# Mutational analysis of a nanobody against a DUF6378 domain-containing protein

The starting design is a 116-residue nanobody, modelled against the helices and loops of a DUF6378 domain-containing protein.

Target: MKATEALINAIDIMQDRGKVYGHPSINQGRIAARLSCLLDYPITDCQAALAMVEVKLARITESPSHTDSYIDAIAYLAIAVQLQTEEDELYV

Starting design: EVQLVESGGGLVQAGGSLRLSCAASGSTFRYSFMGWYRQAPGKQRVVVASILPDGEAYYSNSVKGRFTISRDNAKNTVYLQMNSLKPEDTAVYYCWLNAGRNRQYWGQGTQVTVSS

This is the structural model for those sequences.
């Protein structure tokens, strides 16, 4: 798989997640709330996305030829950047 | 910028009840997830409860069944109803808001003291 194909596949995965889970701040917010309670520590939605990157990197260690784990890691890292940098679209 | 103001703390006898309020100001409250944390003397701040924009709530094991978190999006306010209070619930209670994009806000805290 070429590097550009990996990026295209990551775009497809992000679009599919949008259809199933909705906006990343809502979905990652639910995950962050659960992690915060589990860990007794305030976890942000961006940090929840970064935690998913770590899950995928751990899978790569166990199965280095599993291309889906690489593509998933790219997708979660892109979501993390969006959650870190995107402004809220709501105006008062 | 979001600002959080807690109220409703005080001194109460064991077995009693208190209701904490946290009023939020800012443009992002409706889509924020919020929570209550507490810090007992000499201890680290720990989670009490969290609530999502749609009202789905999460609780630490130590308060399940006794505490209820709720939100009123029209008033930009989150509440913590604390029932069956115990001396170990004595702490400063902090309102917390995650506004997305790694932005977190904390209130100044309200003291809750539960006497035997």
């Amino acid at each position: 798989m070429k590097a550009t194909e990996a990026l295209i596949n990551a775009i497809d995965i992000m679009q599919d997640r949008g259809k199933v889970y909705g906006h990343p701040s809502i979905n990652q917010g639910r995950i962050a709330a659960r992690l915060s309670c589990l860990l007794d520590y305030p976890i942000t939605d961006c940090q929840a996305a970064l935690a998913m990157v770590e899950v995928k990197l751990a899978r790569i260690t166990e199965s280095p030829s599993h291309t889906d784990s690489y593509i998933d890691a790219i997708a979660y890292l892109a979501i993390a950047v969006q959650l870190q940098t995107e402004e809220d679209e709501l105006y008062v | 910028e979001v600002q959080l103001v807690e109220s409703g703390g005080g001194l109460v006898q064991a077995g009693g009840s208190l209701r904490l309020s946290c009023a939020a100001s800012g443009s992002t409250f409706r889509y924020s997830f919020m929570g209550w944390y507490r810090q007992a003397p000499g201890k680290q701040r720990v989670v009490v409860a969290s609530i999502l924009p749609d009202g789905e709530a999460y609780y630490s094991n130590s308060v399940k069944g006794r505490f209820t978190i709720s939100r009123d999006n029209a008033k930009n306010t989150v509440y913590l109803q604390m029932n069956s209070l115990k001396p170990e619930d004595t702490a400063v209670y902090y309102c917390w808001l995650n506004a997305g994009r790694n932005r977190q806000y904390w209130g100044q805290g309200t003291q809750v003291t539960v006497s035997s």

The binder's CDR1 and CDR2 lie on the target helix around A33, its framework covers the target loop from D40 to P42, and CDR3 reaches target T44 and L83 to D88. Numbering is sequential along each chain and follows no antibody scheme. Every structure and effect on binding described here comes from computation, not experiment. Each trial mutates the best design so far, called the template.

## Y58F/G100K/N102S

Binder Y58 rests on target A33 and R34, G100 grazes target D45 and L83, and N102 hydrogen-bonds to target T44 and Q84. What follows from mutating all three is a large enhancement of predicted binding, and the variant becomes the template.

F58 keeps the same partners, and K100 bonds to the backbone of target E87. S102 hydrogen-bonds to target T44 and D45 and the backbones of C46 and L83. A short hydroxyl side chain plausibly suits this polar niche, although no mutation can be credited alone.

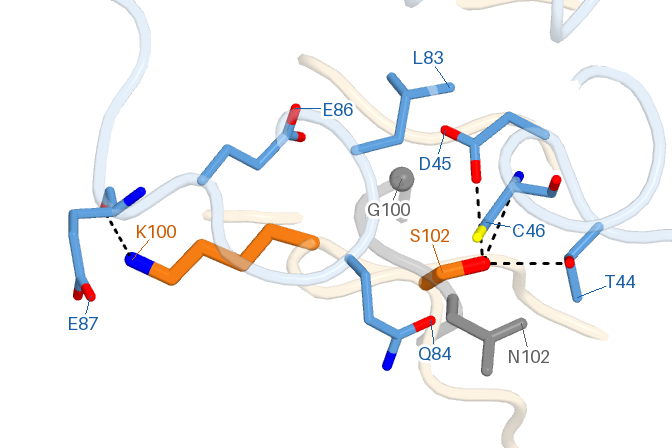
N102S and G100K near target T44, D45 and E87, with old side chains gray, new ones orange and target residues blue. Throughout, dashed lines are the polar contacts of just the one model drawn; some don't hold up in repeat predictions, and the text doesn't count them.

## Y31W/P53R/S102L

Binder Y31 skims target S25, E89 and Y91, P53 skims target I26, and S102 occupies the polar niche. The predicted verdict is a large loss. No reliable pose emerges; one possible cause is that leucine cannot replace serine's side-chain hydrogen bonds.

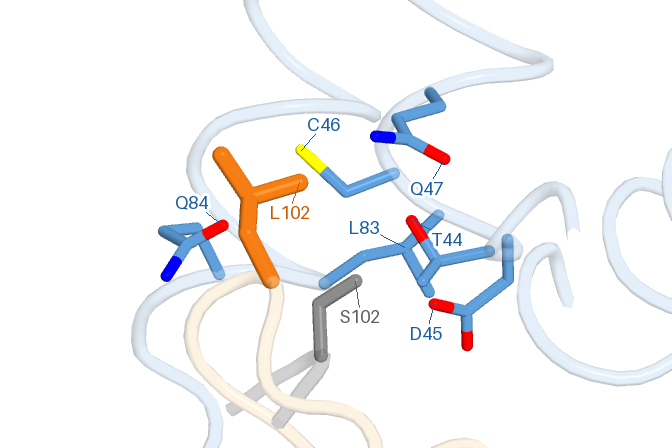
S102L, laid onto the template's pose, near target T44, D45 and Q84.

## F33H

Binder F33 lies against target G29 and A32. With histidine there, predicted engagement wanes sharply, and the template stands. The variant cannot be placed with confidence, so contacts do not explain why this background rejects the more polar ring.

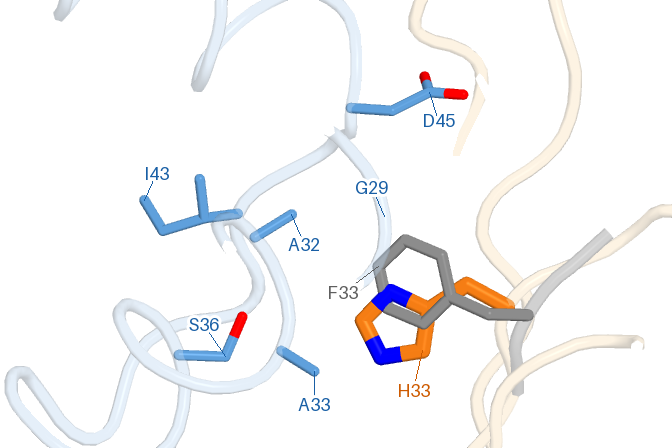
F33H beside target G29, A32 and I43.

## Y31H/F58W/S102D

Binder Y31 is peripheral, F58 covers target A33 and R34, and S102 bonds to target T44 and D45. Relative to the template, these mutations seem to strongly disfavor the modelled complex.

H31 has no stable partner, while W58 retains its neighbors. D102 keeps only the hydrogen bond to target T44, and binder N98 loses one to target D45. A carboxylate so near D45 is probably repelled.

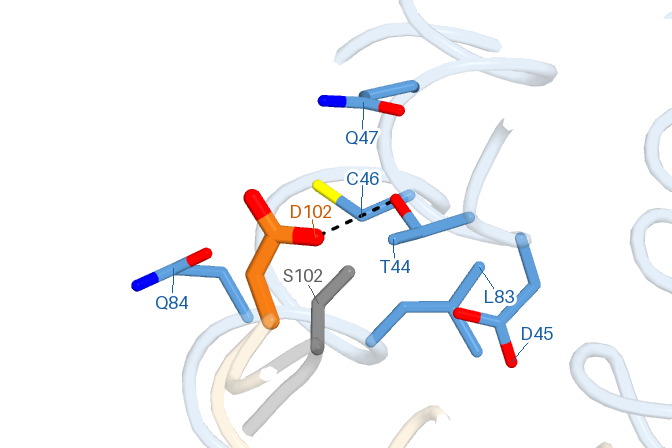
S102D beside target T44, D45 and C46.

## Y31F/N98D/R101I

Besides peripheral Y31, this trial changes binder N98, which bonds to target D45, and R101, which forms a salt bridge with target E87. The computed verdict is strongly detrimental, with no dependable pose. Adding an acid and removing a base may suit this acidic surface poorly.

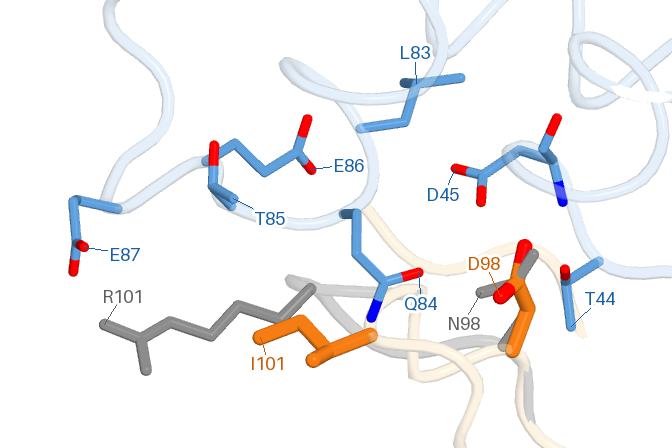
R101I and N98D, laid onto the template's pose, near target D45 and E87.

## S32K/F33H/L52D

Binder S32 has no stable partner, F33 touches target G29 and A32, and L52 touches target G29 and R30. Together, the mutations appear to favor predicted binding, and all three enter the template.

H33 hydrogen-bonds to the backbone of target I43, D52 lies against target R30, and K32 grazes target E89. Binder S50 gains a bond to the backbone of target A33, while E56 loses its salt bridge to target R30. Since F33H alone does badly, its companions evidently matter; perhaps the smaller residue at 52 lets the loops settle differently.

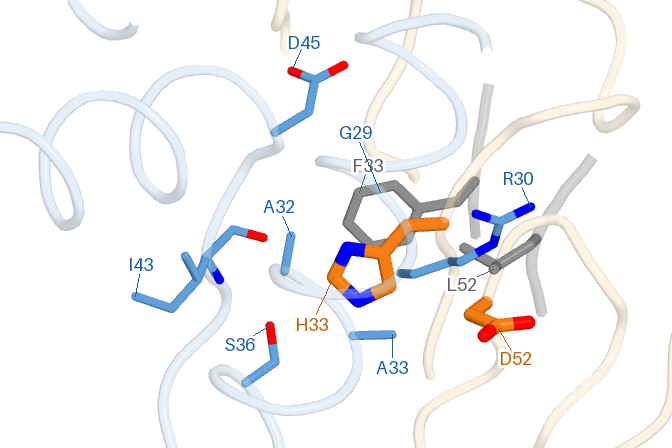
F33H and L52D near target R30, A33 and I43.

## R30G/H33F/D52L

The binder's own R30 makes no lasting contact, H33 bonds to target I43, and D52 meets the target's R30. What follows from these mutations is impaired predicted binding.

G30 stays uninvolved, and F33 and L52 regain target G29. Salt bridges form elsewhere, but the bonds to the backbones of target I43 and A33 disappear, suggesting that these may count for more.

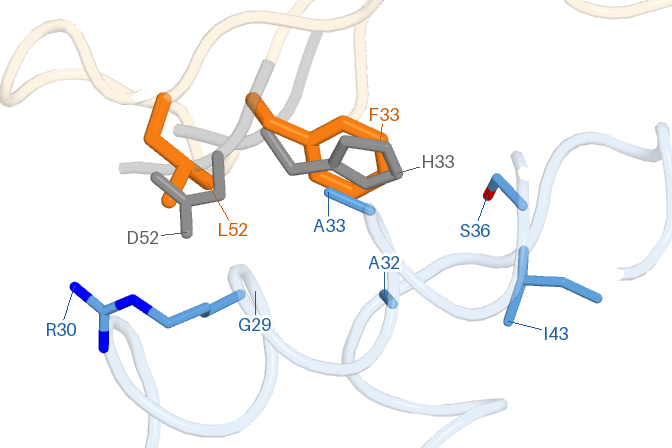
H33F and D52L near target G29, R30 and I43.

## K32T/E56D/W96F

Binder K32 grazes target E89, E56 pairs with target R34, and W96 spans target P42, I43 and T44. The predicted verdict is a loss.

T32 and D56 hold no steady contacts, and F96 reaches only target P42. Each replacement is smaller, so lost reach is a likely cause.

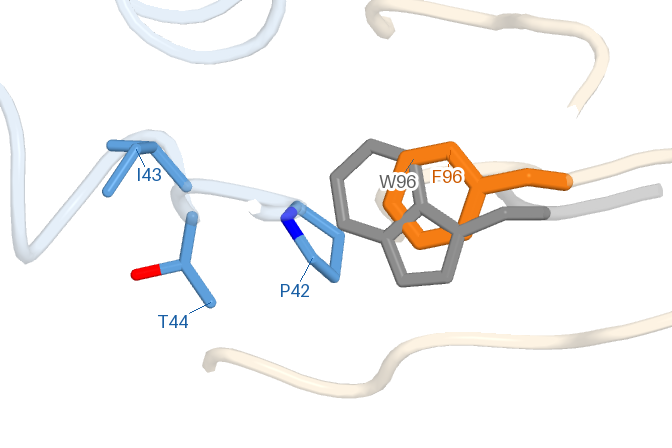
W96F beside target P42, I43 and T44.

## H33F/P53R/K100G

Binder H33 bonds to target I43, P53 nestles against target I26, G29 and R30, and K100 brushes target E87. Predicted engagement by the variant wanes greatly, leaving no trustworthy pose. Arginine may fit poorly where proline meets the helix, though its effect is not isolated.

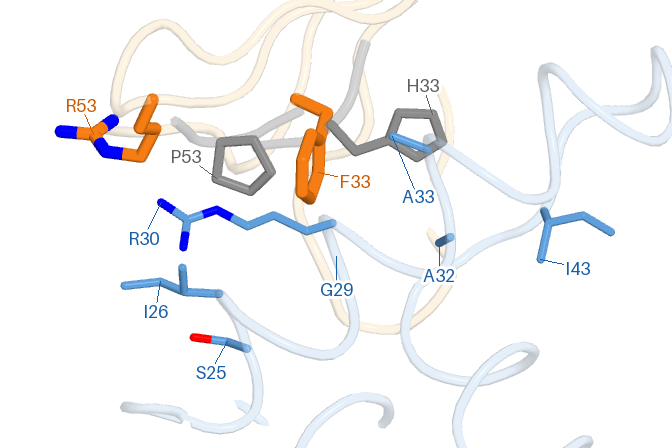
H33F and P53R near target I26, G29, R30 and I43.

## S50K/N98F/S102T

Binder S50, N98 and S102 bond to the target backbone at A33, D45 and C46, respectively. Relative to the template, replacing them seems to strongly disfavor the modelled complex. No convincing pose is found, possibly because larger side chains crowd these close contacts.

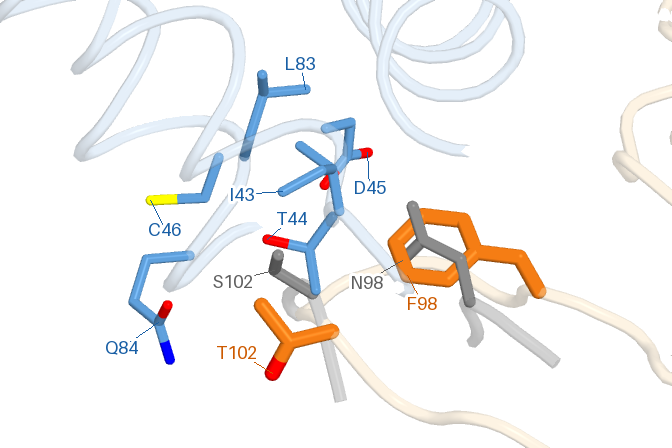
S102T and N98F near target T44, D45 and C46.

## S50Y/P53D/N98R

Binder S50 and P53 sit on the target helix between I26 and A33, and N98 meets target T44 and D45. The computed verdict is strongly detrimental. The binder's placement is uncertain, so crowding by tyrosine and arginine is only a conjecture.

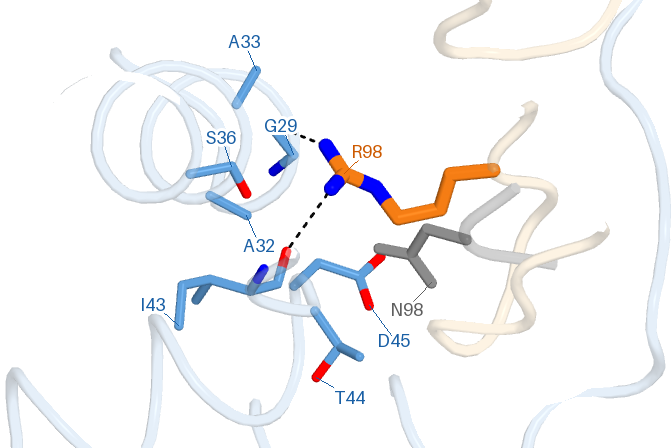
N98R near target I43, T44 and D45.

## F58I/N98D/R101F

Binder F58 covers target A33, R34 and C37, N98 bonds to target D45, and R101 lies along target Q84 and T85. Together, the mutations appear to strongly disfavor predicted binding.

I58 keeps its partners and F101 still contacts the same stretch, but D98 brings like charge close to target D45. Binder S102 also loses its bonds to target T44 and D45, so repulsion may be disturbing the niche.

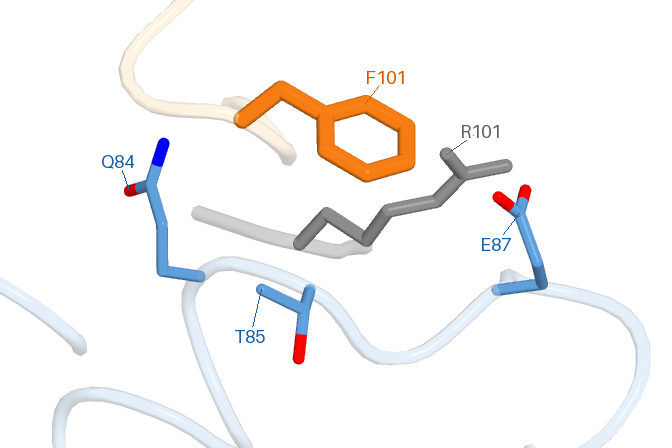
R101F near target Q84, T85 and E87, with the old binder laid onto the new pose.

## Q104I

Binder Q104 rests against target T44. What follows from placing isoleucine there is impaired predicted binding.

I104 touches both target P42 and T44, but binder W96 loses target I43 and T44, amid other shifts. The branched side chain may gain its contact at the tryptophan's expense.

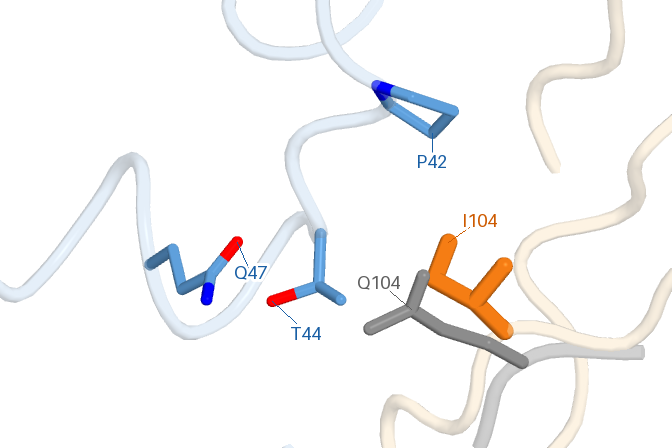
Q104I beside target P42, T44 and Q47.

## P53T/R101N/S102G

Binder P53 meets the target helix, R101 lies along target Q84 and T85, and S102 fills the polar niche. The predicted verdict is a large loss.

T53 and G102 only graze the target, and N101 makes just a backbone bond to target E86. Thinner contact at both sites probably contributes.

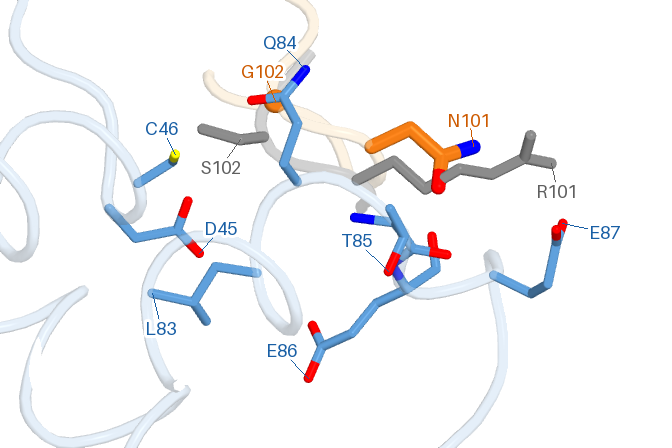
R101N and S102G near target D45, Q84 and E86.

## H33D/S50I/S102K

Binder H33, S50 and S102 bond to the target backbone at I43, A33 and C46, respectively. Predicted engagement by the variant wanes steeply, and no credible pose remains. The replacements probably cannot reproduce those closely fitted bonds.

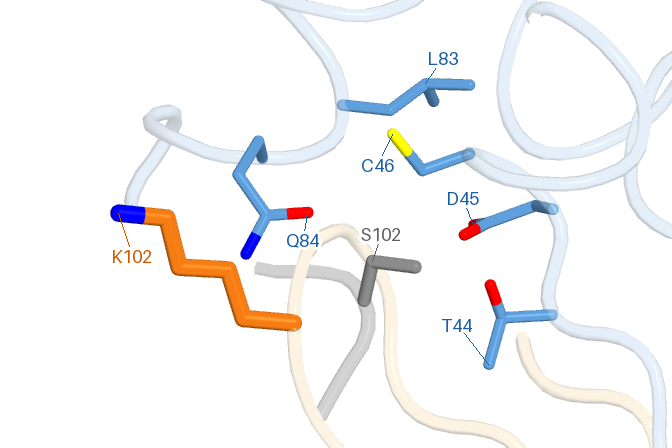
S102K, laid onto the template's pose, near target T44, D45 and C46.

## A99G

Binder A99, in CDR3, has no lasting contact with the target. Taken on its own, A99G appears to favor predicted binding, and it is kept.

G99 has no steady partner either, so direct contact does not explain the gain. Glycine's backbone freedom may help neighboring residues settle.

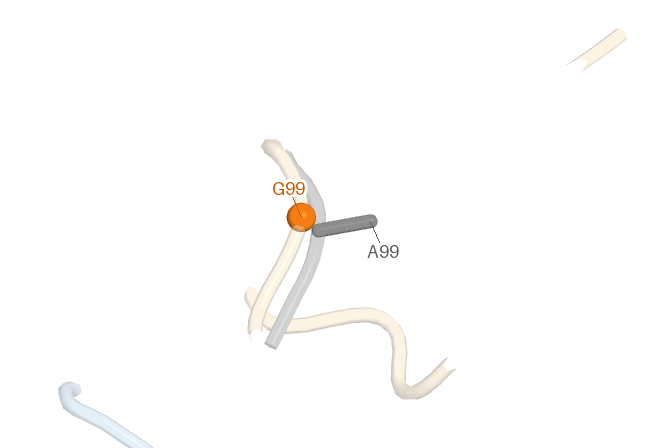
A99G, with no target residue close enough to be drawn.

## The resulting design and the target's preferences

The best design carries S32K/F33H/L52D/Y58F/A99G/G100K/N102S and is predicted to bind far better than the start.

Final design: EVQLVESGGGLVQAGGSLRLSCAASGSTFRYKHMGWYRQAPGKQRVVVASIDPDGEAFYSNSVKGRFTISRDNAKNTVYLQMNSLKPEDTAVYYCWLNGKRSRQYWGQGTQVTVSS

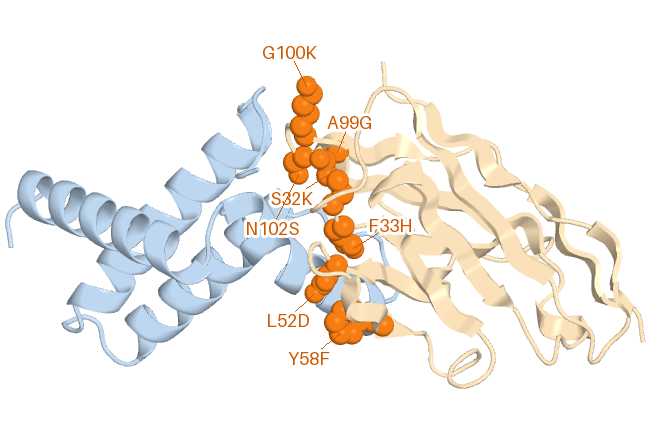
The final complex, with the target pale blue, the binder pale orange and side chains that differ from the start as orange spheres.

The predictions favor compact, neutral hydrogen-bonding residues at binder N98 and S102, facing target T44 to C46, with flexible G99 and basic K100 and R101 near target E87. Along the target helix, they favor small S50 and P53, and acidic D54 and E56 opposite target R30 and R34. Binder H33 is favored together with K32 and D52, but not alone. Aromatic binder residues supply the packing: F58 on the helix, and Y37, W96 and W106 around target P42.

The predictions argue against acids facing target D45, bulk at binder positions 50, 53, 98 and 102, glycine at 102, shorter side chains at 56 and 96, and isoleucine at 104. Apart from the last, these cautions come from combined mutations and remain inferences about any single position.